Nanobody design against the Azospirillum SpoIIAA-like protein

A tryptophan on a helix marked the binding site on this target, a SpoIIAA-like protein from Azospirillum. Beside it lay hydrophobic strand residues, an arginine and several aspartates. All structures and binding effects described here were predicted by computer, and none was measured in a laboratory.

Target sequence: MGTYSVTPTKWGLHVRMQGDLSITQRDAAIAEIAGHFNALRGKSWTSLIEFDHFQAENFRPERVVELVRLAKSCGHLRSAIVLTDWQWASTMADTMIAAGADDQVRIFVLPDWADEGCEIAMPWVLHGGAVPLVSEAA

Starting nanobody: EVQLVESGGGQVETGGSLRLSCQASGSTGSIDYTAWFRQRPGKEREFVATIFFENDRTTYGSSVKGRFTISRDNAKSTVYLQMNSLKPEDTAVYYCYAVRGVRMSWGQGTQVTVSS

Here is the predicted structure of the unmutated complex.
Amino acid sequence: MGTYSVTPTKWGLHVRMQGDLSITQRDAAIAEIAGHFNALRGKSWTSLIEFDHFQAENFRPERVVELVRLAKSCGHLRSAIVLTDWQWASTMADTMIAAGADDQVRIFVLPDWADEGCEIAMPWVLHGGAVPLVSEAA
Amino acid sequence: EVQLVESGGGQVETGGSLRLSCQASGSTGSIDYTAWFRQRPGKEREFVATIFFENDRTTYGSSVKGRFTISRDNAKSTVYLQMNSLKPEDTAVYYCYAVRGVRMSWGQGTQVTVSS
Repeated sequence: MGTYSVTPTKWGLHVRMQGDLSITQRDAAIAEIAGHFNALRGKSWTSLIEFDHFQAENFRPERVVELVRLAKSCGHLRSAIVLTDWQWASTMADTMIAAGADDQVRIFVLPDWADEGCEIAMPWVLHGGAVPLVSEAA
Repeated sequence: EVQLVESGGGQVETGGSLRLSCQASGSTGSIDYTAWFRQRPGKEREFVATIFFENDRTTYGSSVKGRFTISRDNAKSTVYLQMNSLKPEDTAVYYCYAVRGVRMSWGQGTQVTVSS
């Protein structure tokens, strides 16, 4: 049985999905994420999205593409995606490319990432990495 | 796109050492992290080690921790895997893997054979 959480932060949204989400849970998570976009509209915001032992069978790329595009129209600048399973990485990458978000997303695979995943991913979430990037302030 | 070329594989006796190299070319200045994977005979590809370029943090698979060390030389666009105290079960094809944003690249692999 899977779990998920969506937590507003100072920089945007922290999303965590663990285990095997049912179709109902997946749809609820998507709706909850989208439900924050109105409050974030007009700001520049970022996200950290963690998939902890996530089951691929309930992943729907087309739903994620729609969500990513909506987030972008609401001021979303960057996302870090943290996975515990390297087999997911190519599916997630293809989805972000299909959404036109490949410049804004970085994928980190850490089999036992717990606390280290946040530490490794957060520079991208907060600052856009070590290489200077042009940030959109509006 | 990033292109990866592994080298340094070969045969070595149990207890010996080898150093693998993974040289990157192309858009190498934007690599987020590199990793080594291996595929042992009859097994699926498994994680060996990762180095993250932002902070040089490293992680290791449990079967190699304490024996293998991943490192990099940014000036040469090269990542190394120092393999010490080698065992017959370390016999595998070793693959370099690099991630830039959402883009992922695999090398062709290099064979390591550890004899009794």

Residues were numbered sequentially along each chain, without an antibody numbering scheme. A script chose the nanobody mutations, and each variant was built on and compared with the running best, initially the starting design.

1. Y33H+F52L+N55Y+R57N changed CDR1 and CDR2. Nanobody Y33 had hydrogen-bonded to the backbone of target I107 and V109, while F52 lay against target F108, L110 and I120. R57 had formed a salt bridge with target E119, and N55 had no steady contact. The variant was predicted to bind far worse. It had no reliable pose, though shrinking both aromatic side chains may have left the hydrophobic strand poorly covered.

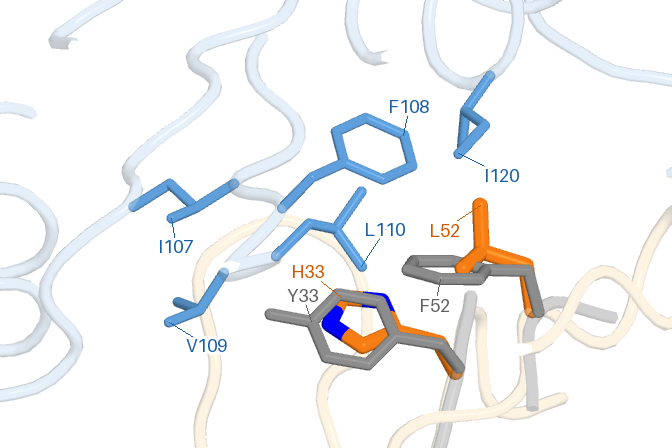
F52L and Y33H near target I107, F108, V109, L110 and I120, with old side chains gray, new ones orange and target residues blue. Throughout, dashed lines are the polar contacts of just the one model drawn; some don't hold up in repeat predictions, and the text doesn't count them.

2. N55L+G101I replaced the free N55 and a CDR3 glycine whose backbone hydrogen-bonded to that of target I107. The pair was predicted to be severely damaging, and the binder could not be placed with confidence. A β-branched side chain may have fitted poorly where the two backbones met.

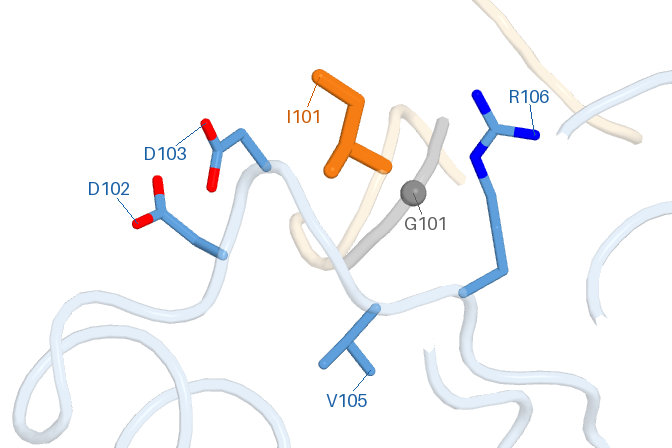
G101I beside target D102, D103, V105 and R106.

3. E54Y+R57A+G101D+V102H altered the same glycine and its neighbor V102, which nestled among target A93, M96, I97, V105 and I107. In CDR2, E54 had touched target P123 and A130, and R57 had paired with target E119. Predicted binding was far worse. No trustworthy pose emerged, but a larger, polar histidine seemed ill suited to the valine's greasy pocket.

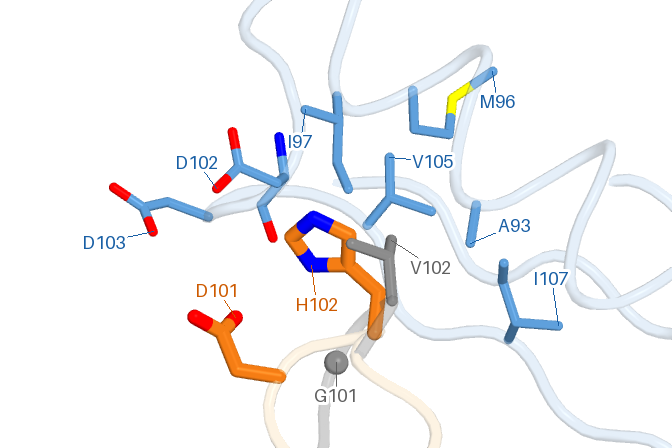
V102H and G101D, laid onto the earlier design's pose, near target A93, M96, I97, D102, V105 and I107.

4. Y33F+N55D+G101N+V102A changed the nanobody residues that hydrogen-bonded to the target strand, Y33 and G101, along with the pocket-filling V102 and the free N55. This variant was predicted to bind far worse, with no dependable pose. Alanine probably underfilled the pocket, although the four effects could not be separated.

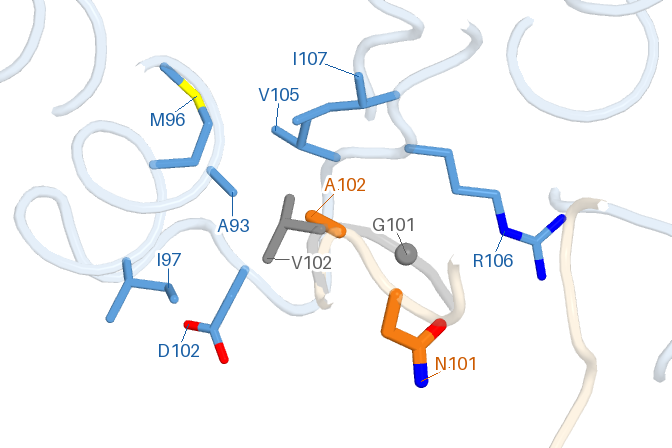
V102A and G101N, laid onto the earlier design's pose, near target A93, M96, I97, V105, R106 and I107.

5. D32S+E54G removed two acidic side chains. Nanobody D32 had formed a salt bridge with target R106, and E54 had rested on target P123 and A130. The prediction was for much worse binding, and the pose was uncertain. Serine could not balance the arginine's charge, which was a plausible cause.

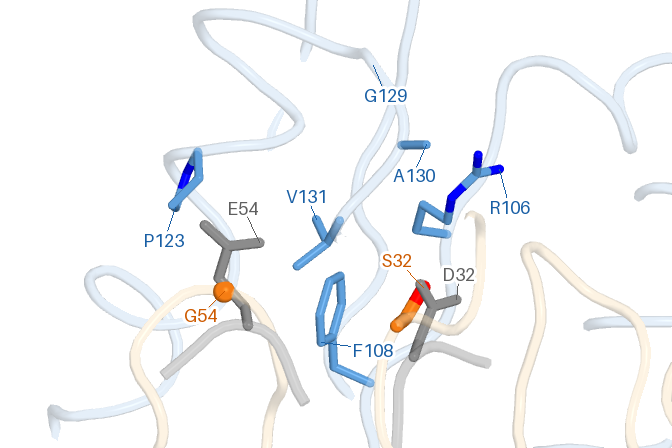
E54G and D32S near target R106, F108, P123, A130 and V131.

6. F52Y+M104R added a hydroxyl to the ring lying on target F108, L110 and I120, and replaced a CDR3 methionine that touched target A89 and I107. The variant was predicted to bind better and became the running best. Y52 hydrogen-bonded to the backbone of target V109, while R104 lay along target S90 and A93 and formed a salt bridge with D94. Either new polar link could have helped. The pose also shifted, bringing nanobody Y33, F47 and Y97 onto target W86. Nanobody R45 left that tryptophan, F47 left target P111, and Y33 lost its bond to target V109.

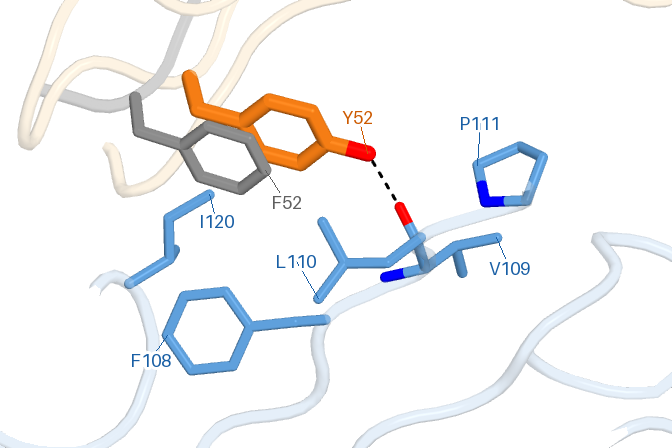
F52Y beside target F108, V109, L110, P111 and I120.

7. Y33W+N55D enlarged a ring that touched target W86 and F108 and hydrogen-bonded to the I107 backbone. N55 had only grazed target I120. The change was predicted to be damaging. In a shifted pose, W33 kept the hydrogen bond and lay on target F108 and V109 but no longer on W86, while D55 stayed peripheral. The bulkier indole may have fitted less well beside the target's tryptophan.

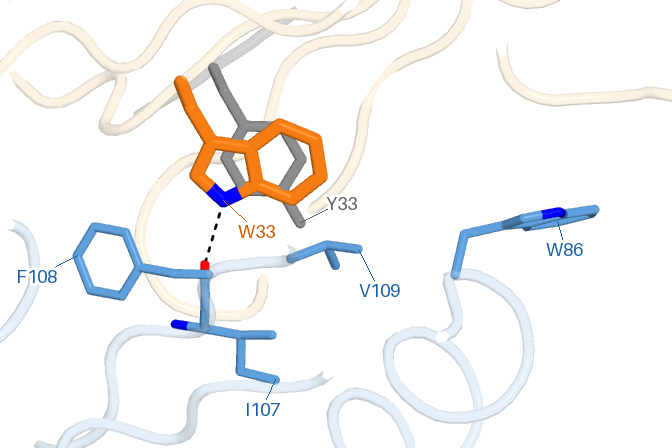
Y33W near target W86, I107, F108 and V109.

8. D32S+R104Y replaced the nanobody's salt-bridge partners for target R106 and D94, respectively. Binding was predicted to be far worse. No pose was credible, but neither neutral replacement could form a salt bridge, which suggested that at least one of these charge pairs mattered.

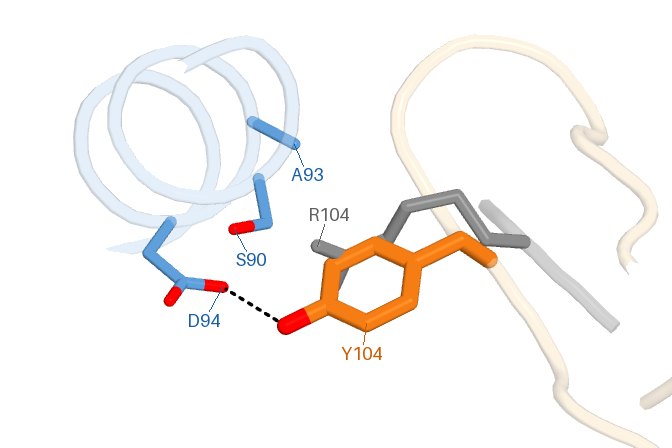
R104Y beside target S90, A93 and D94.

9. S30W+T50S+R57S+G101L touched all three CDRs. Nanobody S30 had no steady contact, T50 brushed target W86, R57 now paired with target E116, and G101 still bonded to the backbone of target I107. The variant was predicted to bind worse. The pose moved, with W30 reaching target L133, L101 meeting target D103, R106 and W124, and nanobody K65 pairing with target D112. These gains apparently did not offset the loss of the E116 bridge, the backbone bond at position 101 and the contact between nanobody Y33 and target F108.

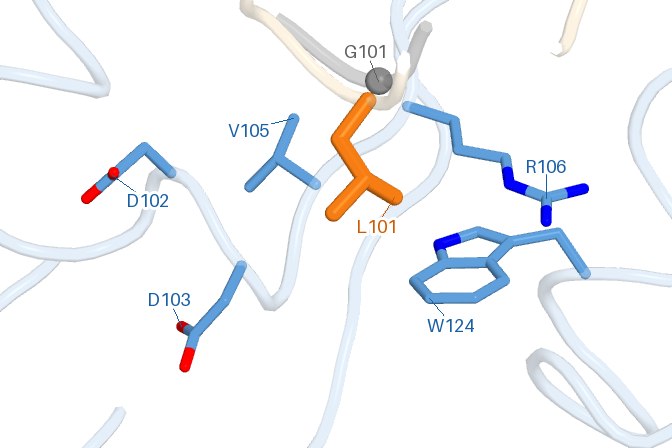
G101L near target D102, D103, V105, R106 and W124.

10. Y33R+N55R put arginines in place of the ring between target W86 and F108 and the asparagine at the edge of target I120. The combination was predicted to be very damaging and gave no reliable pose. A flexible, charged side chain at position 33 was probably a poor match for those aromatic surroundings.

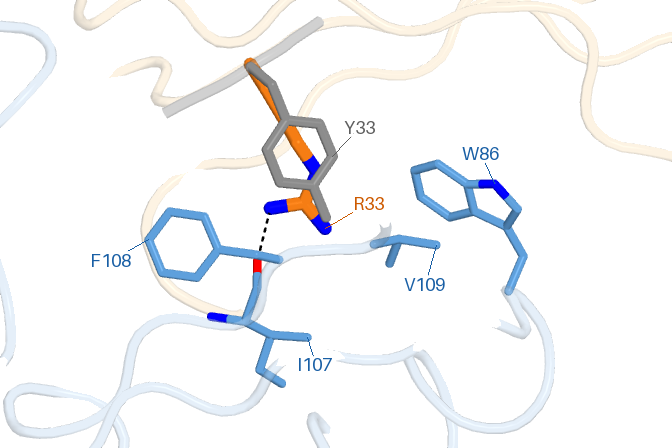
Y33R near target W86, I107, F108 and V109.

11. Y33W+Y52L replaced the tyrosines that hydrogen-bonded to the backbone of target I107 and V109, respectively. Predicted binding fell sharply, and the binder's placement was uncertain. Y33W had accompanied a milder loss in variant 7, so suspicion fell on L52, which lacked both the ring and the hydroxyl.

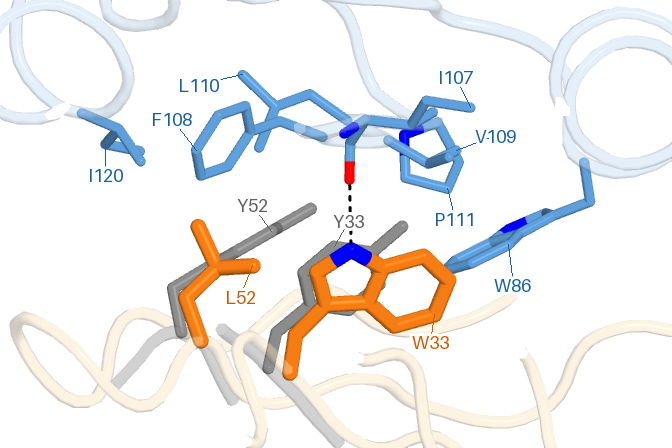
Y33W and Y52L near target W86, I107, F108, V109, L110 and I120.

12. G29F+R57F+Y97F+G101R changed the non-contacting G29, the partner of target E116, a ring on target W86, and the glycine bonded to target I107. The set was predicted to be advantageous and became the running best. In a shifted pose, F57 covered target I120, F97 stayed on W86, and F29 made no steady contact. Nanobody F47 regained target P111, while Y33, Y52 and V102 lost target F108, L110 and M96, respectively. R101 lay against target R106 despite their like charges, so its contacts did not explain the gain. The hydrophobic packing of F57 was one possible contributor.

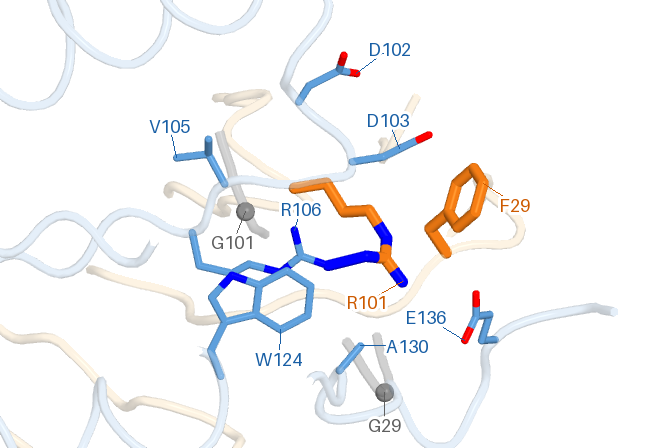
G101R and G29F near target D102, D103, R106, W124, A130 and E136.

13. F29L+S30F+I31L+Y52F removed the hydroxyls of nanobody S30 and Y52, which hydrogen-bonded to the backbone of target V131 and V109, respectively. F29 and I31 had no steady contacts. The variant was predicted to bind worse. L29 and L31 merely skimmed target V134, F30 rested on target P132, and F52 lay on target F108, L110 and I120. The added packing apparently did not make up for the missing hydrogen bonds.

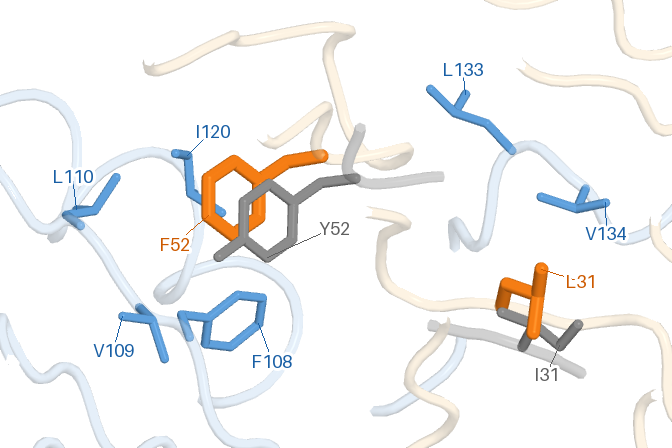
Y52F and I31L near target F108, V109, L110, I120, L133 and V134.

14. S30I+R103Y replaced the serine bonded to target V131 and a CDR3 arginine that lay on target I97 and paired with target D102. Much worse binding was predicted. I30 kept only the contact with target P132. Y103 hydrogen-bonded to target D102 but left I97, and nanobody T59 replaced F47 on target P111. A neutral hydrogen bond was probably a poor substitute for the salt bridge, though the serine's lost bond may also have counted.

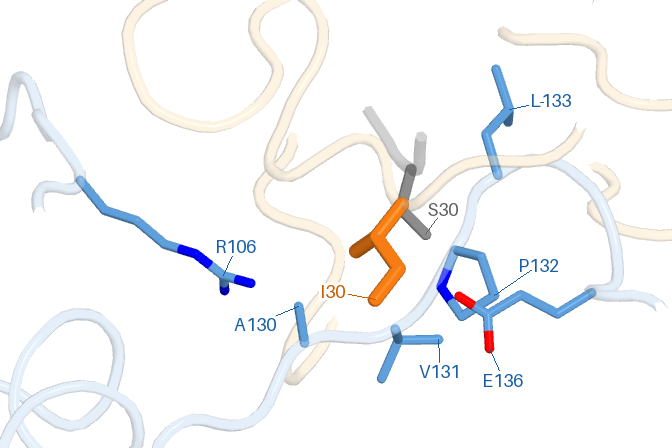
S30I near target R106, A130, V131, P132 and L133.

15. Y52W+R101G enlarged the ring bonded to target V109 and restored glycine in place of the arginine next to target R106. This variant was predicted to bind far worse. W52 spread over target F108, V109, L110 and I120 without the hydrogen bond. G101 made only faint contact and did not recover its backbone bond to target I107. Either change could have been responsible, and removing the like-charge contact brought no net benefit.

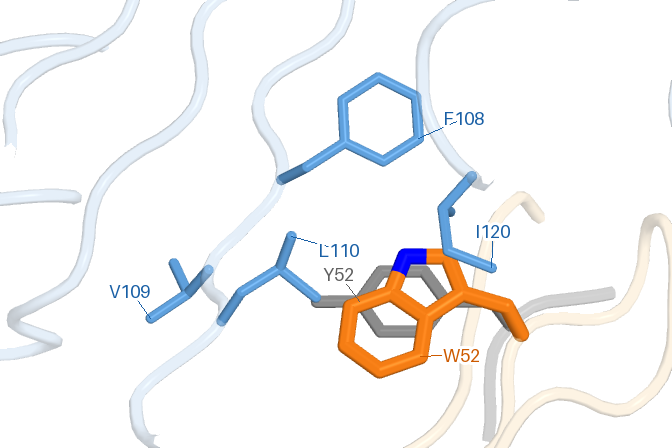
Y52W beside target F108, V109, L110 and I120.

16. Y33F+T34M changed a tyrosine that by now only packed on target W86, and a neighboring threonine with no steady contact. The pair was predicted to bind better and was kept. F33 remained on W86 and M34 stayed clear of the target, so the contacts offered no clear explanation. The hydroxyl may have become dispensable once it no longer bonded to the strand, as it still had in the design behind variant 4.

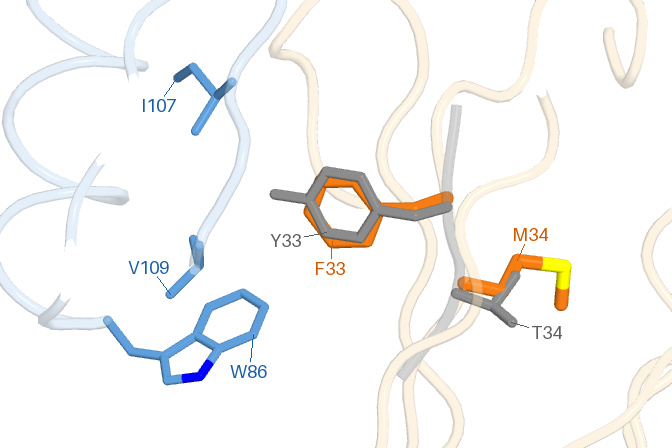
Y33F and T34M near target W86, I107 and V109.

Variant 16 was the overall best, carrying G29F+Y33F+T34M+F52Y+R57F+Y97F+G101R+M104R. It was predicted to bind far better than the starting nanobody, and its interface was modelled with confidence.

Final nanobody: EVQLVESGGGQVETGGSLRLSCQASGSTFSIDFMAWFRQRPGKEREFVATIYFENDFTTYGSSVKGRFTISRDNAKSTVYLQMNSLKPEDTAVYYCFAVRRVRRSWGQGTQVTVSS

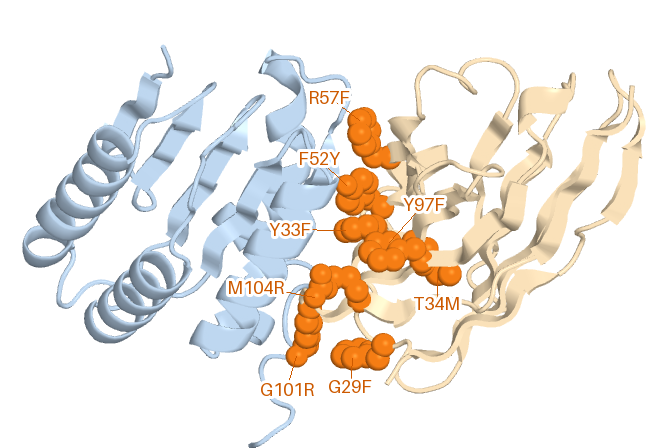
The whole final complex, with the target pale blue, the binder pale orange and side chains that differ from the start shown as orange spheres.

The predictions favored aromatic cover for target W86, supplied by nanobody F33, F37, F47 and F97. At position 52 they favored tyrosine, which could both pack on target F108 and I120 and hydrogen-bond to the V109 backbone, with F57 alongside on target L110 and I120. Nanobody V102 provided a compact hydrophobic side chain for the pocket formed by target A93, I97, V105 and I107.

Around this core, the predictions favored complementary charges. Nanobody D32 paired with target R106, and K65 with target D112. In the final model, the CDR3 arginines R101, R103 and R104 paired with target D103, D102 and D94, respectively.

The changes to avoid, judging by predicted binding, were neutral replacements for nanobody D32, R103 or R104, histidine or alanine at 102, leucine, tryptophan or phenylalanine at 52, and histidine, arginine or tryptophan at 33. Bulky hydrophobic residues at 30 also appeared only in variants predicted to bind worse. Because every variant carried several mutations, these preferences for individual positions remained inferences.